User: The target is a bacterial Nudix hydrolase domain-containing protein.

Target sequence: MRHRVCAALIEEEQILMVELHTPSRTFWTLPGGGVENGETKEQAVVREVLEETHLHVTIERQLYEISINKGTETCFLVQRVANSAAPRLGIDPELPFDQQELRAVRFRPLKDLQDDPQIARLFTLL

Starting minibinder: GEFDFSFKYQGRTFTFEDVVRAVARERGLSPDEVARAFERALASGDESNKSVMFDAALRLLAQ

In silico complex, binder last:
Amino acid sequence: MRHRVCAALIEEEQILMVELHTPSRTFWTLPGGGVENGETKEQAVVREVLEETHLHVTIERQLYEISINKGTETCFLVQRVANSAAPRLGIDPELPFDQQELRAVRFRPLKDLQDDPQIARLFTLL
Amino acid sequence: GEFDFSFKYQGRTFTFEDVVRAVARERGLSPDEVARAFERALASGDESNKSVMFDAALRLLAQ
């Protein structure tokens, strides 16, 4: 079974997002990734936010978990550690620069995302 | 194997059967029709079909 995690970090009516580039498309999504052997889902989401955005977060609560067949995704509501610096794009040290999937990181205003299905679903759950 | 689905939110768990029954009642369809439609959608492997089940679970929360 594969476990993925993602983080909803909301501050001042904005949500932290990353822009991903895959062979099929480029899109904005929540910071996150796969759970590694030997770590909990909570440890994975804190690690992924740090790696992708350079922000240190703590977990407020689990928002949801959805399992379909062998895939599981767990989303956590998180809070930035006080006095954290601005987010900075993470680099996967195991990939060449031209193969980096993350292209951008920023807080994005929620008012601009009301038609984004991923964000609309989060509003139902907050 | 059978399709496994669960959606968990604030200590509540919605199963495949819960979502099927709710959608069937909402749409005036038999549970078997809805179940087969969901199974076909999930078997396709399209991520938008995962969204269909997610959205159905969210409608259960609104009830």

Reply: Every effect described here, like every structure, rests on computational prediction rather than measurement.

User: What does F7->V do to the binder?

Reply: The mutant comes out behind in the prediction. F7, on the binder's first strand, rests against target Y64. With valine there is no reliable model of the complex, which suggests that a small branched side chain cannot replace the aromatic ring.

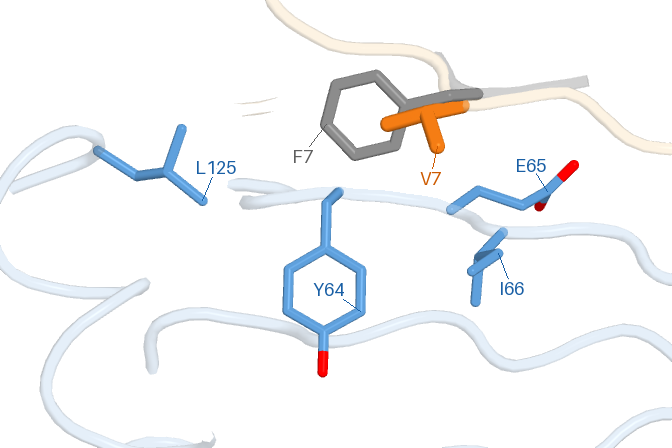
F7->V, with the old side chain in gray, the new one in orange, and target Y64, E65, I66 and L125 in blue. Throughout, dashed lines are the polar contacts of just the one model drawn; the text follows the consensus of the predictions, so the two can differ.

User: And L58->Q?

Reply: It falls behind the parent. L58, on the binder's third helix, lies against target R121 and L125. The mutant cannot be placed with confidence, but a polar amide probably suits that leucine and the arginine's carbon stem poorly.

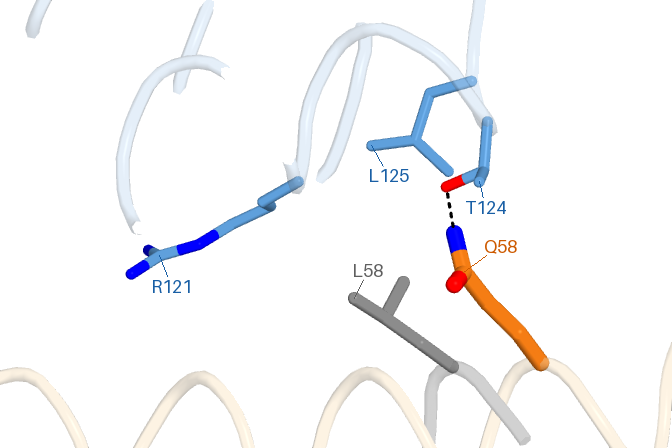
L58->Q beside target R121, T124 and L125.

User: What about F7->S?

Reply: This one lands far behind, with no dependable binding arrangement. Serine offers target Y64 even less nonpolar surface than valine does, which may explain the larger setback.

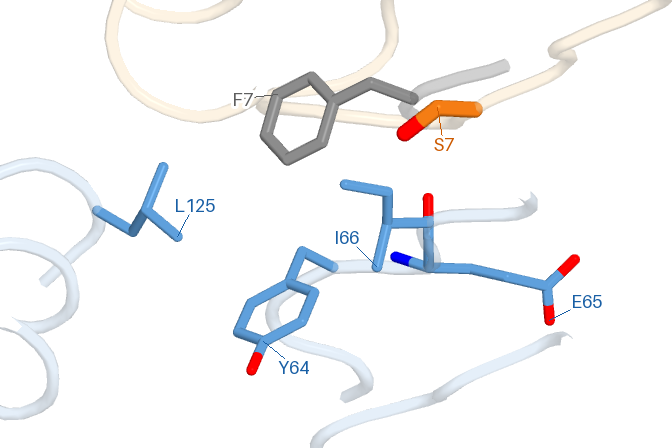
F7->S laid onto the parent's pose, near target Y64, E65, I66 and L125.

User: How does L42->D fare?

Reply: It comes out far ahead in the prediction and becomes the parent. On the binder's second helix, L42 touches target I68, whereas aspartate hydrogen bonds to target N69. Binder F3 also settles against I68. The gain plausibly comes from giving the asparagine a polar partner while the isoleucine stays covered.

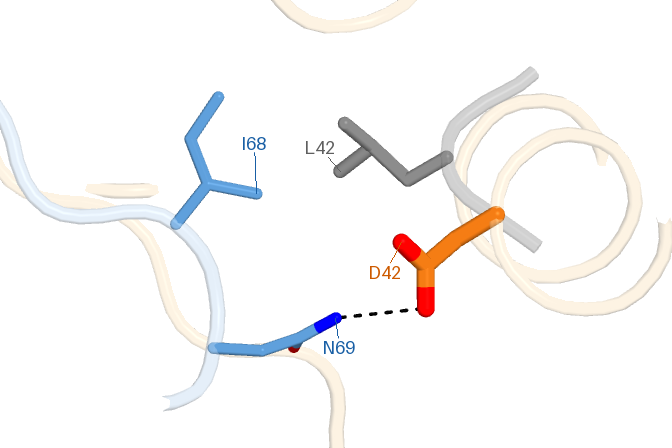
L42->D beside target I68 and N69.

User: What happens with Y9->V?

Reply: The mutant trails the new parent. Y9, on the binder's first strand, touches target L63 and L125 and hydrogen bonds to the L125 backbone. Valine keeps only the nonpolar contact with L125, while binder F7 loses target L125 and gains I66. Either the lost contacts or the repacking could be responsible.

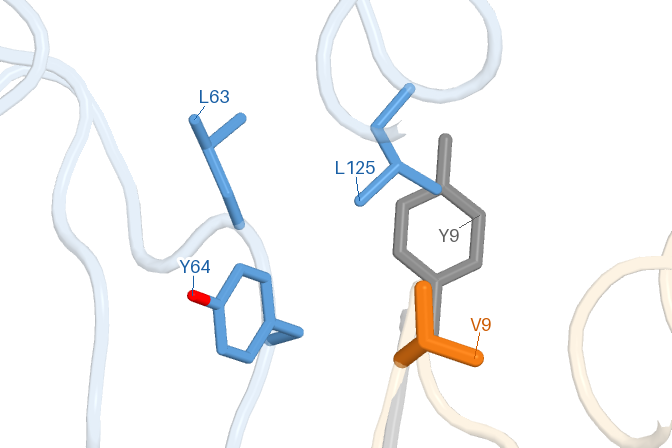
Y9->V with target L63, Y64 and L125.

User: And D4->L?

Reply: It comes out about level, so the parent stays. This binder loop residue hydrogen bonds to target N69 through its backbone, which leucine does equally well. Binder F7 picks up target I66 without evident benefit.

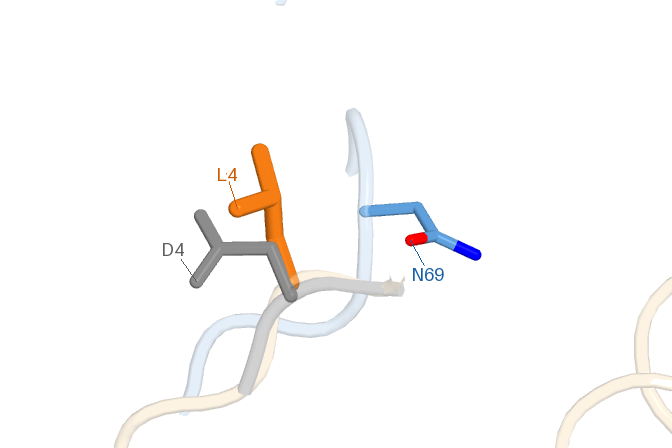
D4->L next to target N69.

User: What about D4->E?

Reply: The prediction is essentially unchanged. Glutamate keeps the charge on a longer side chain, and the backbone bonds to target N69 persist.

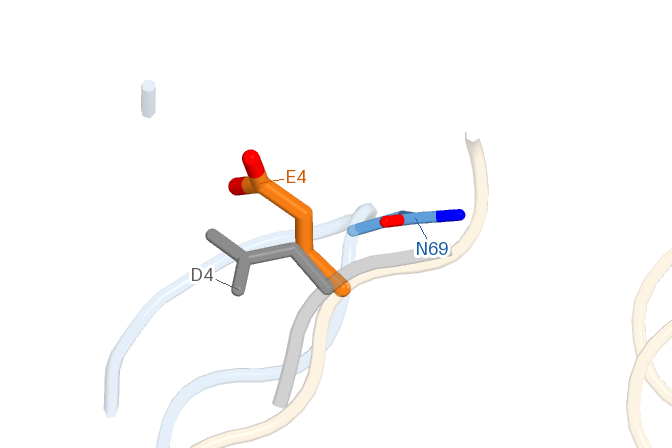
D4->E next to target N69.

User: How does S6->L do?

Reply: It drops far behind. S6, on the binder's first strand, pairs backbone to backbone with target S67, as neighboring strands do in a sheet. The mutant has no trustworthy pose, and a backbone contact alone does not explain the cost of leucine.

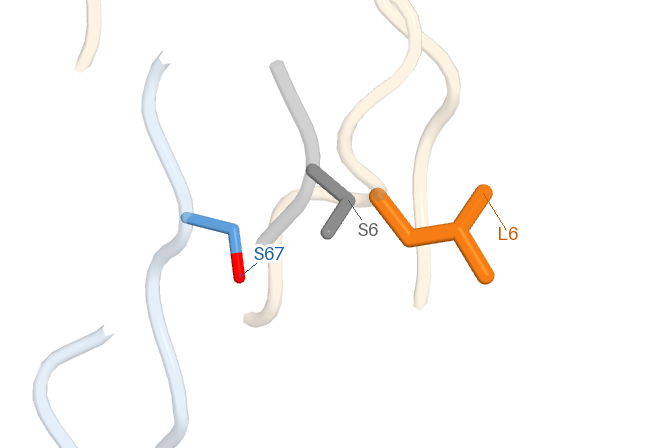
S6->L laid onto the parent's pose, beside target S67.

User: What does F3->I do?

Reply: This mutant comes out ahead and is the new parent, carrying L42->D + F3->I. In the binder's loop, F3 touches target I68 and N69, while isoleucine touches only I68. A compact aliphatic side chain may fit that spot better, though the contacts do not establish why.

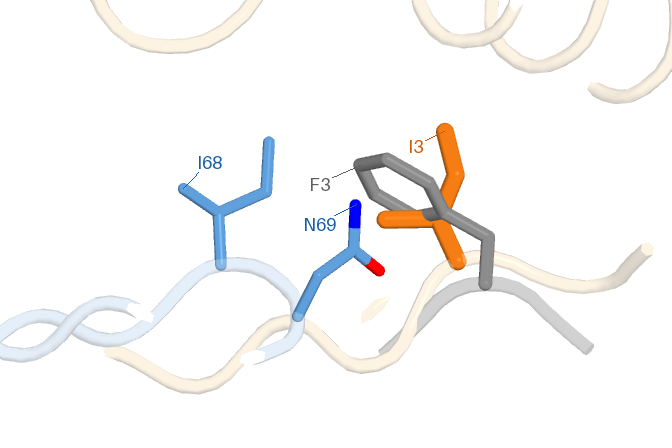
F3->I with target I68 and N69.

User: And N49->Y?

Reply: It finishes roughly even and is not kept. N49, on the binder's third helix, has no consistent target contact, while tyrosine reaches target I68. Binder F5 gains I68 as binder I3 loses it, and binder K50 loses target I66 and its salt bridge to E73. The gains and losses may cancel.

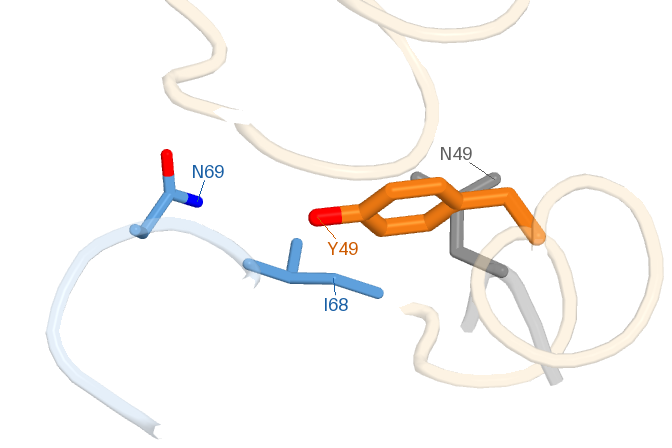
N49->Y near target I68 and N69.

User: What about K50->M?

Reply: The prediction puts it behind. K50, on the binder's third helix, lies across target I66 and I68 and forms a salt bridge with E73. Methionine preserves the packing but has no charge, so the missing salt bridge is the likely cause.

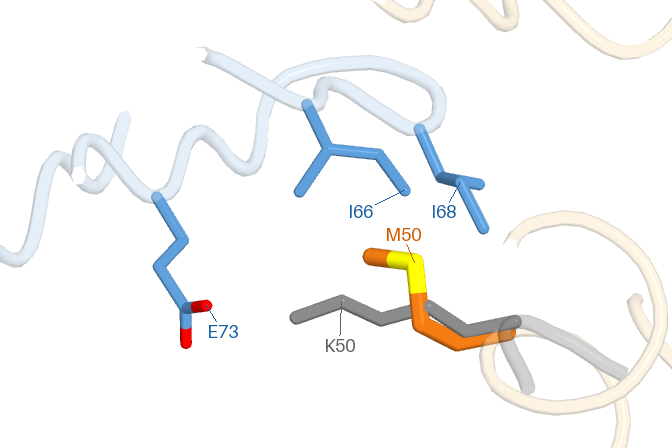
K50->M with target I66, I68 and E73.

User: How does F5->R fare?

Reply: It ends up far behind. F5, on the binder's first strand, sits against target I66, and the arginine mutant yields no convincing complex. A charged group is probably costly to bury on this hydrophobic patch.

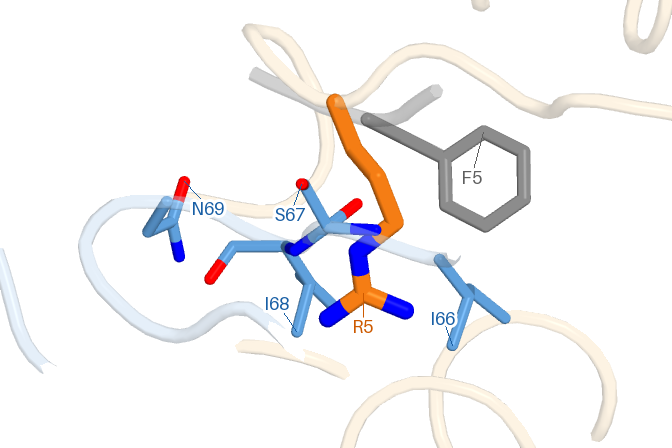
F5->R laid onto the parent's pose, near target I66, S67, I68 and N69.

User: And K8->S?

Reply: The result is about level, and K8 stays. Both residues join the binder's strand to target E65 by a backbone hydrogen bond, so the lysine side chain seems to add little in this parent.

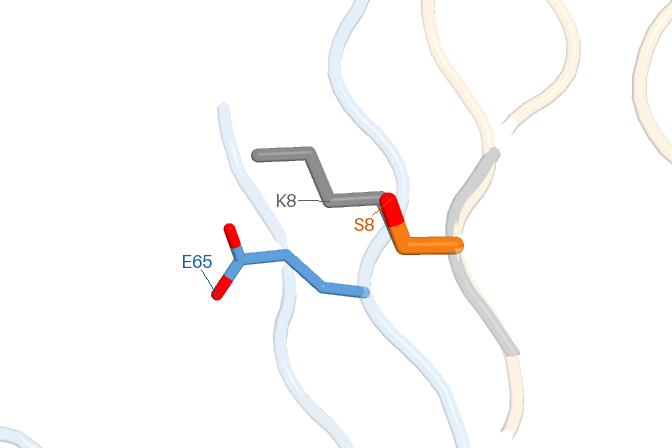
K8->S beside target E65.

User: What happens with F5->L?

Reply: It comes out far behind. Leucine touches target I68 instead of I66. Binder I3 also loses target I68, binder Y9 loses target L63, and binder K50 loses target I66. Taken with the arginine mutant, this suggests that the site needs the ring's size and shape as well as its hydrophobicity.

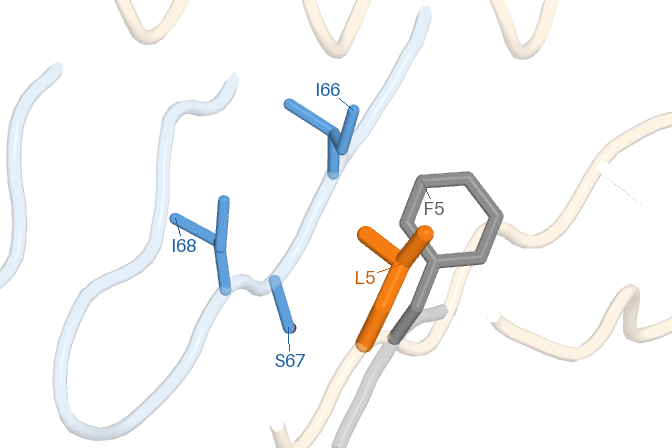
F5->L with target I66, S67 and I68.

User: What about D4->H?

Reply: It neither gains nor loses appreciably. Histidine retains the backbone bonds to target N69, and although binder I3 slips off target I68, there is no evident cost.

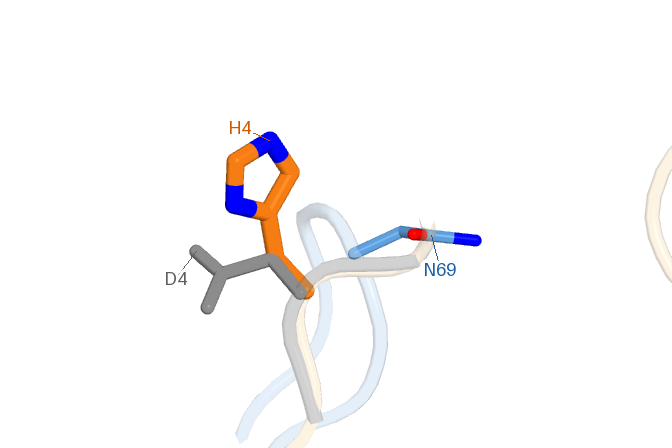
D4->H next to target N69.

User: How does Y9->A do?

Reply: It moves ahead in the prediction, and the parent now carries L42->D + F3->I + Y9->A. Alanine gives up tyrosine's contacts with target L63 and L125, including the hydrogen bond, and tucks against Y64. Those contacts are therefore dispensable, and valine's setback may instead reflect an awkward fit of its branched side chain.

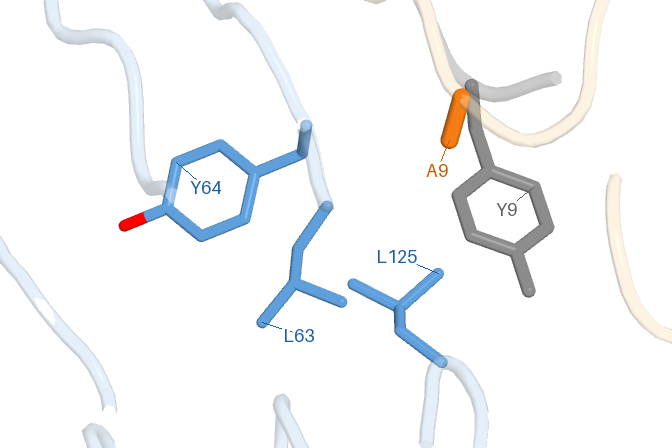
Y9->A with target L63, Y64 and L125.

User: And D4->F?

Reply: It runs about even with the parent and is not kept. The ring adds contact with target S67 while the backbone bonds to N69 remain. As with the other substitutions here, the backbone appears to be what matters.

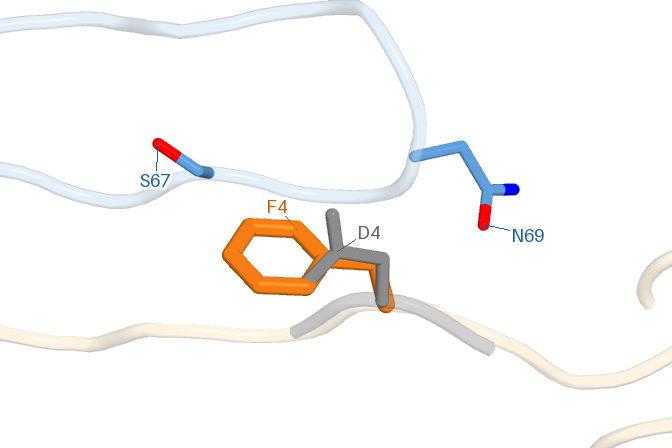
D4->F beside target S67 and N69.

User: What does S6->R do?

Reply: The prediction hardly moves, so S6 stays. Arginine maintains the backbone pairing with target S67. Size alone thus cannot explain the leucine result, and this position may prefer a polar side chain.

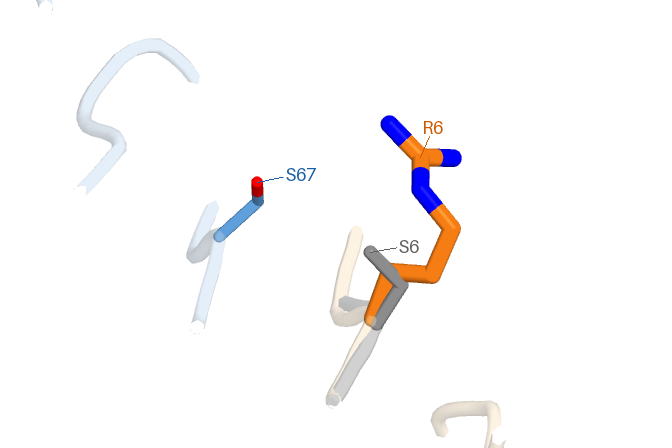
S6->R beside target S67.

User: Which design is best overall?

Reply: The one carrying F3->I + Y9->A + L42->D. It comes out far ahead of the starting design, with a confidently predicted interface.

Its sequence is: GEIDFSFKAQGRTFTFEDVVRAVARERGLSPDEVARAFERADASGDESNKSVMFDAALRLLAQ

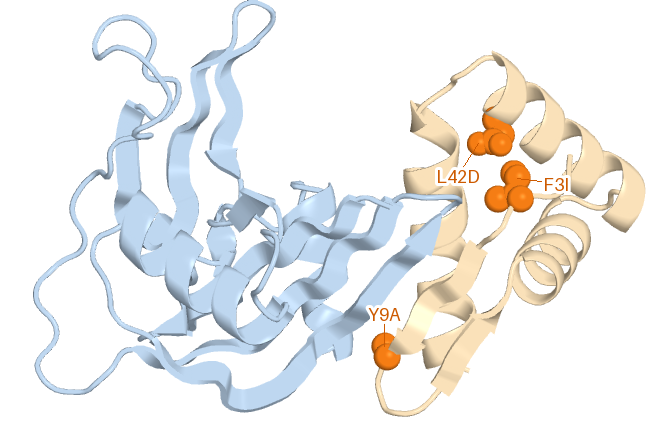
The whole final complex, with the target in pale blue, the binder in pale orange, and side chains that differ from the start as orange spheres.

User: What does this target want from a binder?

Reply: The predictions favor a binder whose backbone, at positions 4, 6 and 8, pairs with target N69, S67 and E65. Positions 4 and 8 tolerate the replacements tried, while position 6 accepts serine or arginine. Between them, phenylalanine is preferred at binder positions 5 and 7, covering target I66 and Y64. On either side, smaller nonpolar residues do well: isoleucine at 3 against target I68, and alanine at 9 against target Y64.

In the binder's helices, the predictions favor aspartate at 42 to hydrogen bond with target N69, lysine at 50 to pair with target E73, and leucine at 58 against target R121 and L125. Binder S51, F54 and D55 also meet target R121 in the model, though no mutant tests them.

The substitutions to avoid, on these predictions, are valine or serine at binder position 7, leucine or arginine at 5, leucine at 6, valine at 9, uncharged methionine at 50 and polar glutamine at 58.